Mutating a minibinder against the toxin RelE

The target is the bacterial addiction module toxin RelE: MSYHTQYSRQAAKRLDGLDRATRQRMERRLDELEENPYDPRISKLLKGWESLRSSRVGDWRILYTIQEETKTIYIVAIRPRGDAYRNL

The starting binder has 71 residues: EELDLDKMSPKELAKLAKSLMKEKGFKTGDDAFKYILKMLSSKDPREREDAFKFAYVLAGLPEAEEEEEEE

Structure prediction before any mutation:
Amino acid sequence: MSYHTQYSRQAAKRLDGLDRATRQRMERRLDELEENPYDPRISKLLKGWESLRSSRVGDWRILYTIQEETKTIYIVAIRPRGDAYRNL
Amino acid sequence: EELDLDKMSPKELAKLAKSLMKEKGFKTGDDAFKYILKMLSSKDPREREDAFKFAYVLAGLPEAEEEEEEE
């Protein structure tokens, strides 16, 4: 009944690049999402969208979508929130 | 072909998303995203990778809107 997670290359690269403490928090959140990716305590639909959900972990967010037929969570991105983006 | 999407801000991604949607003929980001969800389940790994990249870019639209509300 639990979900399985697949990562984009961008999401996997970002997760590997986090400091150890932040990565551990992210991995624990990802485990929670595999148990229930719709849990309103940790997940919200992005404003105005039906299929893209967000889970906040500190200064980061996990952007993902779910395919119910296969019980698969697709992790699209792990990105900094708001002003956490560096100048590009 | 390999843009460094990790360095783009939500506003930059949103601008790219609008350009890609116009090129591909989608009227809204949500319509484009529903199409991408179908591609994410493709058995072709290149289609899945392309779908992930498009989804990454499209997610900039709602993220940029959230940042504007905070400012």
């Amino acid at each position: 009944m639990s979900y399985h997670t697949q990562y984009s290359r961008q999401a996997a690269k970002r997760l590997d690049g986090l400091d150890r403490a932040t990565r551990q928090r992210m991995e624990r959140r990802l485990d929670e999402l595999e148990e229930n990716p719709y849990d309103p305590r940790i997940s919200k639909l992005l404003k105005g969208w039906e299929s893209l959900r967000s889970s906040r972990v500190g200064d980061w967010r996990i952007l993902y979508t779910i395919q119910e037929e296969t019980k698969t969570i697709y992790i699209v991105a792990i990105r900094p929130r708001g002003d956490a983006y560096r100048n590009l | 072909e390999e843009l460094d999407l990790d360095k783009m801000s939500p506003k930059e991604l949103a601008k790219l998303a609008k350009s890609l949607m116009k090129e591909k003929g989608f009227k809204t980001g949500d319509d484009a995203f529903k199409y991408i969800l179908k591609m994410l389940s493709s058995k072709d790994p290149r289609e899945r990778e392309d779908a992930f990249k498009f989804a990454y870019v499209l997610a900039g639209l709602p993220e940029a809107e959230e940042e504007e509300e905070e400012e």

All structures and binding outcomes here are computational estimates, and none has been measured.

The first step makes S41Q and E63L. Binder Ser41, on helix 2, grazes target Gln67 and Tyr74, while Glu63, on helix 3, forms salt bridges with target Arg61 and Arg79. The result is predicted to bind more tightly and becomes the current lead. Gln41 rests against target Gln67, and the new leucine meets target Leu46, Arg61 and Leu63. Added packing may outweigh the lost salt bridges, though neither mutation is tested alone.

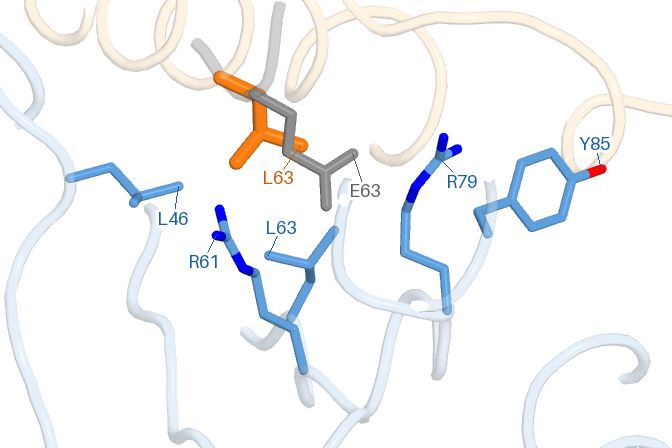
E63L, with the old side chain gray, the new one orange, and target residues including Leu46, Arg61 and Leu63 blue. The close-ups each come from a single predicted structure, whose polar contacts are dashed; a bond that most other predictions lack is treated as absent in the text.

Next come Y56R and E71Q. Binder Tyr56, on helix 3, lies against target Gln10, Val76, Ala77 and Arg79, while terminal Glu71 has no stable partner. Predicted binding is far weaker, and the binder cannot be placed reliably. Arginine may be repelled by target Arg79, but no dependable contacts confirm this.

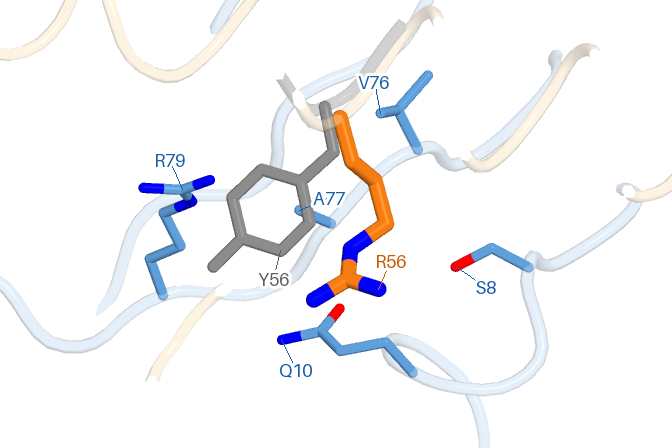
Y56R beside target Gln10, Val76, Ala77 and Arg79.

E49R and P62L alter helix 3, where Glu49 hydrogen-bonds to the backbone of target Arg9 and Pro62 touches target Leu46 and Trp49. This is a poorer predicted binder. Leu62 keeps the proline's partners, while Arg49 sets a positive charge beside target Arg9, a plausible cost.

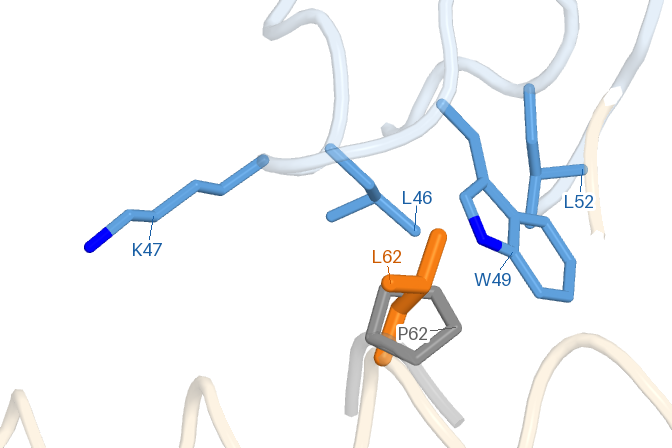
P62L near target Leu46 and Trp49.

The next step pairs D6K with F52Y. Asp6, in the binder's opening loop, bonds with target Gln10, Arg14 and Tyr85, and Phe52, on helix 3, covers target Tyr7, Ser8 and Tyr74 through Val76. The pair is predicted to bind more weakly. Tyr52 retains those contacts, so suspicion falls on Lys6, which turns a salt bridge with Arg14 into a meeting of like charges.

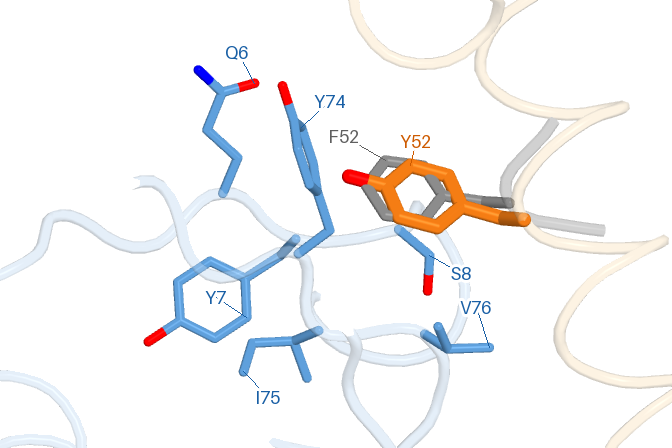
F52Y against target Tyr7, Ser8, Tyr74 and Val76.

M8I, L13M and L61P follow. The backbone of binder Met8 hydrogen-bonds to target Arg79, which Leu13 just reaches from helix 1, and binder Leu61 leans on target Trp49. Predicted binding weakens. None of the replacements holds a lasting contact, suggesting a looser grip on both Arg79 and Trp49.

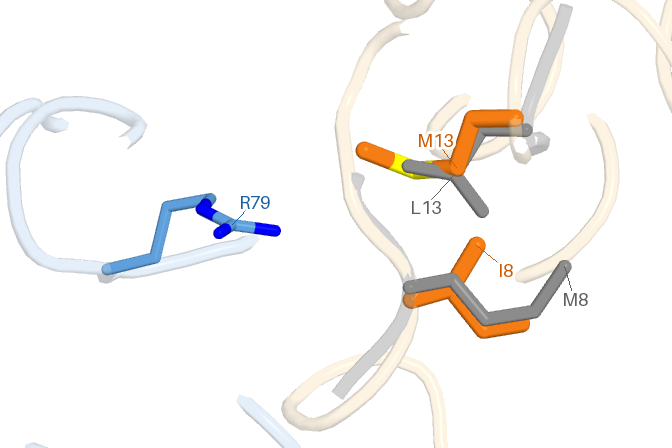
M8I and L13M near target Arg79.

L13Q changes the same leucine, while F33K replaces a helix 2 ring nestled among target Trp49, Ser51, Leu52 and Thr65. The design is a far poorer predicted binder. Gln13 gains a hydrogen bond to target Arg79, but Lys33 keeps only Ser51, and binder Leu61 also leaves Trp49. A charged side chain probably suits this largely nonpolar patch badly.

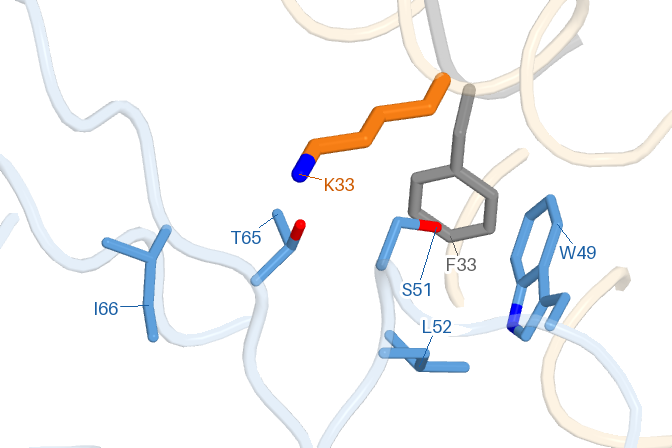
F33K among target Trp49, Ser51, Leu52 and Thr65.

Another step combines D6I, S9Y and L63Y. Binder Asp6 pairs with target Arg14, Ser9 skims target Arg79, and binder Leu63 contacts target Leu46, Arg61 and Leu63. The combination is predicted to bind much more weakly. Ile6 touches only target Gln10, Tyr9 reaches target Arg86, and Tyr63 hydrogen-bonds to Arg61 and Arg79 but leaves both leucines. The gains apparently fail to repay the lost loop bonds and nonpolar packing.

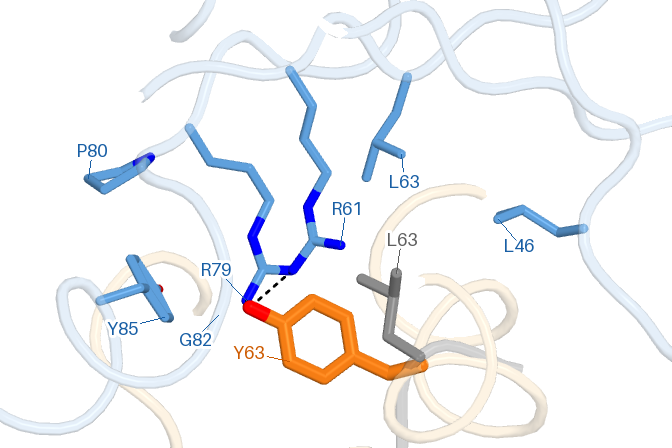
L63Y with target Leu46, Arg61, Leu63 and Arg79.

A55I and P62L enlarge two helix 3 residues, Ala55 against target Val76 and Pro62 against target Leu46 and Trp49. Binding is predicted to be weaker. Both keep their partners and Leu62 adds target Leu52, so the contacts do not explain the loss. Isoleucine may crowd Val76, or Leu62, now present in two poorer designs, may be responsible.

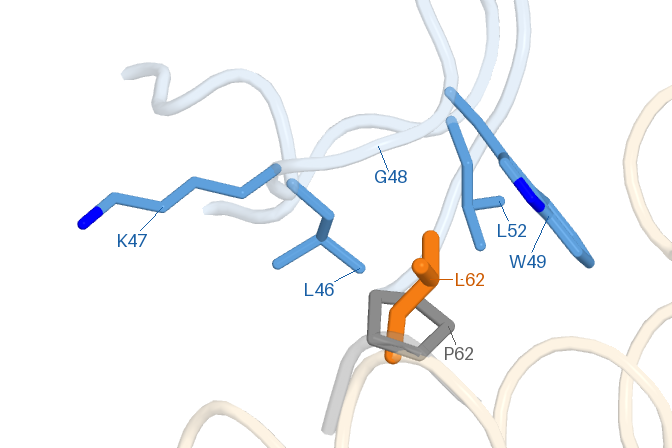
P62L beside target Leu46, Trp49 and Leu52.

F33M and Y56H replace the binder's rings facing target Trp49 and Arg79, respectively. This design is a better predicted binder and takes over as the current lead. Met33 holds target Trp49, Leu52 and Thr65, and His56 keeps target Gln10, Ala77 and the hydrogen bond to Arg79, which the backbone of binder Leu5 now also bonds. Unlike lysine and arginine, these replacements seem to preserve each site's chemistry, though their contributions cannot be separated.

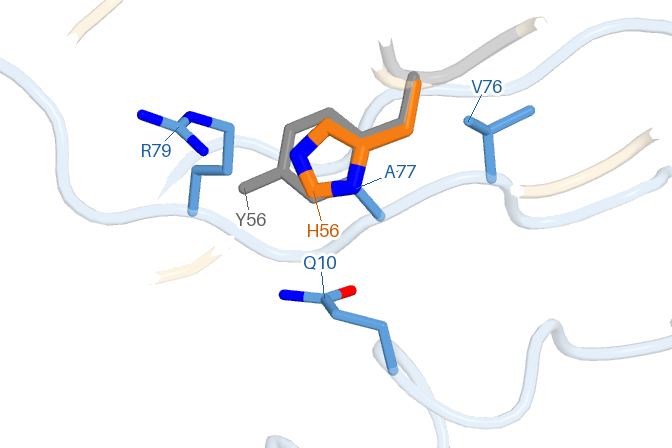
Y56H with target Gln10, Val76, Ala77 and Arg79.

Then come D30N and K53R. Asp30, on binder helix 2, hydrogen-bonds to the backbone of target Glu50 close to its negative side chain, while binder Lys53 has no regular contact. Predicted binding tightens, and both mutations are kept. Asn30 bonds to the backbones of target Gly48 and Glu50, and Arg53 stays unengaged. The neutral amide plausibly helps by removing repulsion while donating hydrogen bonds.

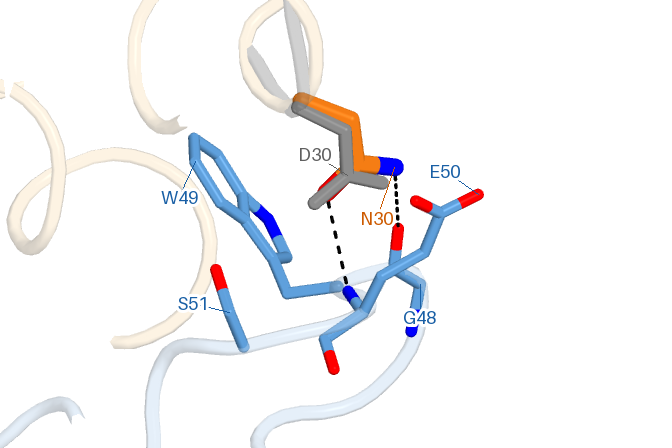
D30N near target Gly48, Trp49 and Glu50.

D6N, P62A and E69A change the binder's salt bridge partners for target Arg14 and Lys47, along with the proline on target Leu46 and Trp49. Predicted to bind more tightly, this becomes the current lead. Asn6 hydrogen-bonds with target Gln10 and, through its backbone, Arg14. Binder Asp4 and Leu5 also bond to Gln10, and Asp4 pairs with target Lys13. Ala62 keeps its neighbors and Ala69 loses Lys47, so the richer loop network is the likeliest explanation.

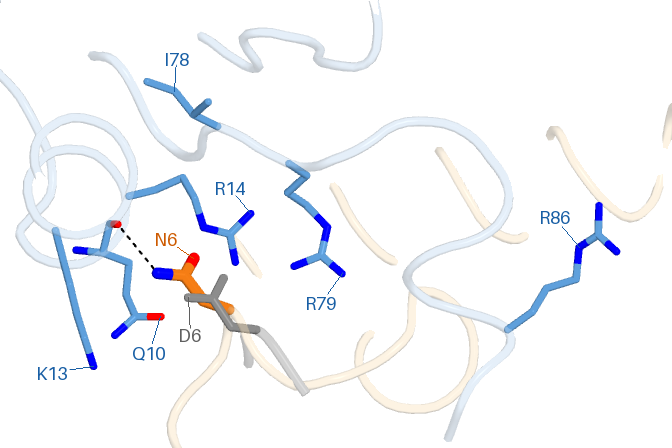
D6N beside target Gln10, Lys13 and Arg14.

The following step makes L20T, L37R and Q41P. Binder Leu20 is off the interface, while on helix 2 Leu37 touches target Thr65 and Gln67, and Gln41 shares Gln67. Predicted binding is about unchanged, and the current lead stays. Thr20 remains free, Arg37 hydrogen-bonds to target Thr65 and the Ile66 backbone, and Pro41 makes only glancing contact. New polar bonds may offset lost packing.

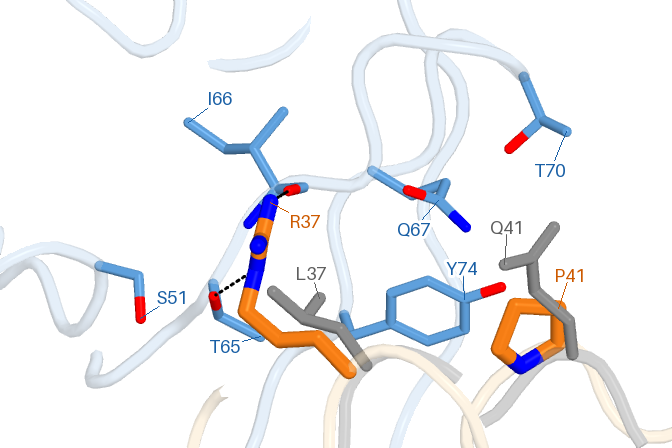
L37R and Q41P with target Thr65, Ile66 and Gln67.

N30Y and L63A replace the binder's amide bonded to target Gly48 and Glu50 and its leucine lying on target Arg61 and Leu63. A much poorer predicted binder results. Tyr30 rests on Glu50 without the backbone bonds, and Ala63 falls short of the target. Either loss could account for the drop.

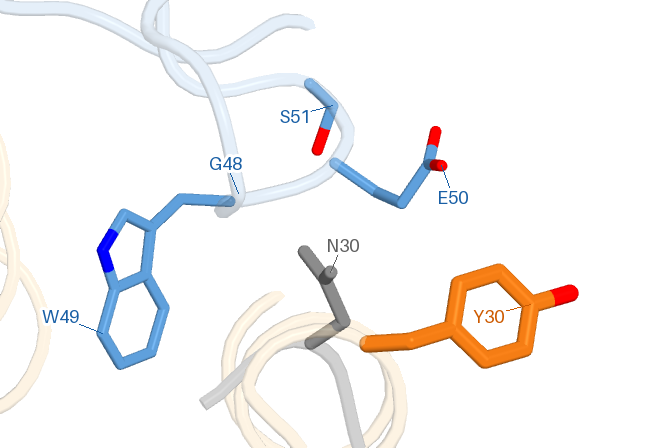
N30Y near target Gly48, Trp49 and Glu50.

P10L, A55R and E66W are tried together. Binder Pro10 brushes target Arg79, Ala55 sits on target Val76, and Glu66 forms a salt bridge with target Arg61. The variant is predicted to bind far more weakly, with no trustworthy arrangement of the complex. Forcing arginine against Val76 or losing the salt bridge could be to blame, but both are conjecture.

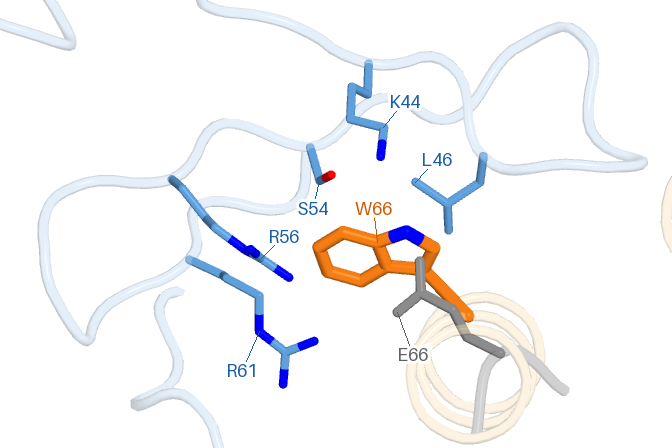
E66W with target Lys44, Arg56 and Arg61.

A59V and A62R enlarge helix 3 alanines, the first facing target Leu63 and the second target Leu46 and Trp49. The prediction hardly moves, so neither is kept. Val59 adds target Leu52 and Arg62 trades Trp49 for target Lys47, while binder Leu63 loses its packing. The gains and losses may cancel.

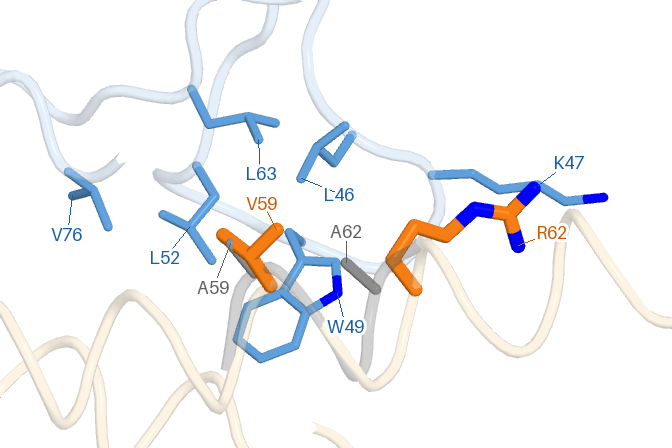
A62R and A59V among target Leu46, Lys47, Leu52 and Leu63.

L13E and L40V change binder leucines that lightly touch target Arg79 and lie against target Tyr74, respectively. Predicted binding falls sharply. Glu13 forms a salt bridge with Arg79 and Val40 still meets Tyr74, but binder Asp4 and Leu5 lose their hydrogen bonds to the target. The new bridge may disturb that loop, or valine may suit helix 2 less well.

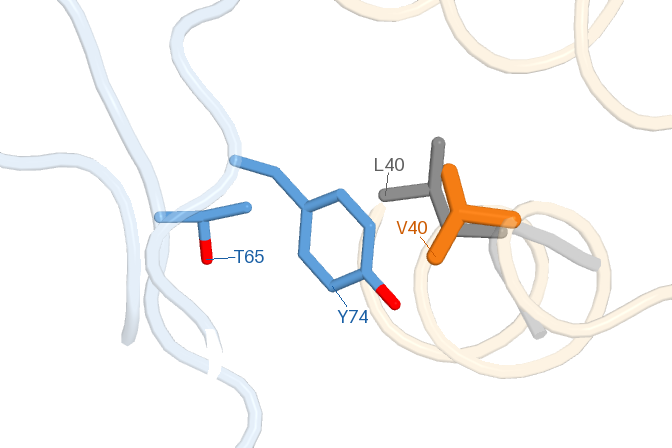
L40V beside target Thr65 and Tyr74.

The best design is the lead from the eleventh step, carrying D6N, D30N, F33M, S41Q, K53R, Y56H, P62A, E63L and E69A. It is predicted to bind far more tightly than the start, with a confidently modelled interface.

Its sequence is: EELDLNKMSPKELAKLAKSLMKEKGFKTGNDAMKYILKMLQSKDPREREDAFRFAHVLAGLALAEEEEAEE

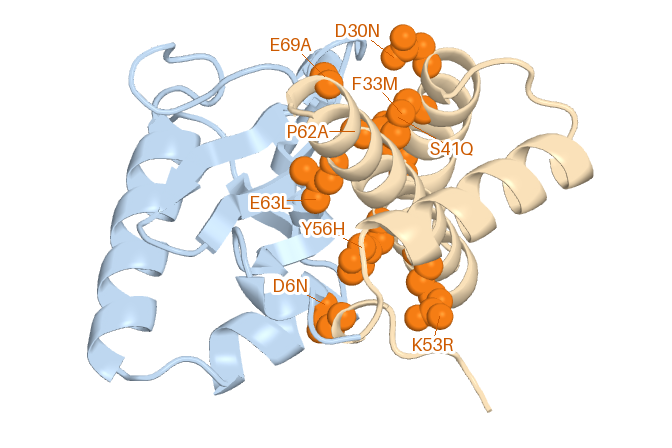
The final complex, with the target pale blue, the binder pale orange and the mutated side chains as orange spheres.

Against RelE, the predictions favor nonpolar packing from helices 2 and 3: Met33 and Leu61 on target Trp49, Leu40 and Phe52 on target Tyr74, a small Ala55 on target Val76, and leucine at binder position 63 on target Arg61 and Leu63. Around these they favor hydrogen-bonding side chains, with Asn6 at target Gln10, Asn30 at the target backbone near Glu50, and His56 at target Arg79, together with an opening loop that keeps its backbone bonds. Binder positions 37, 41 and 59 appear more tolerant.

The predictions disfavor positive charges facing target Arg9, Arg14 or Arg79, charged residues at binder positions 33 and 55, and alanine or tyrosine at 63. A new salt bridge or hydrogen bond is no assurance of a gain when existing contacts are lost. Because every step changes several residues, each single-position preference remains an inference.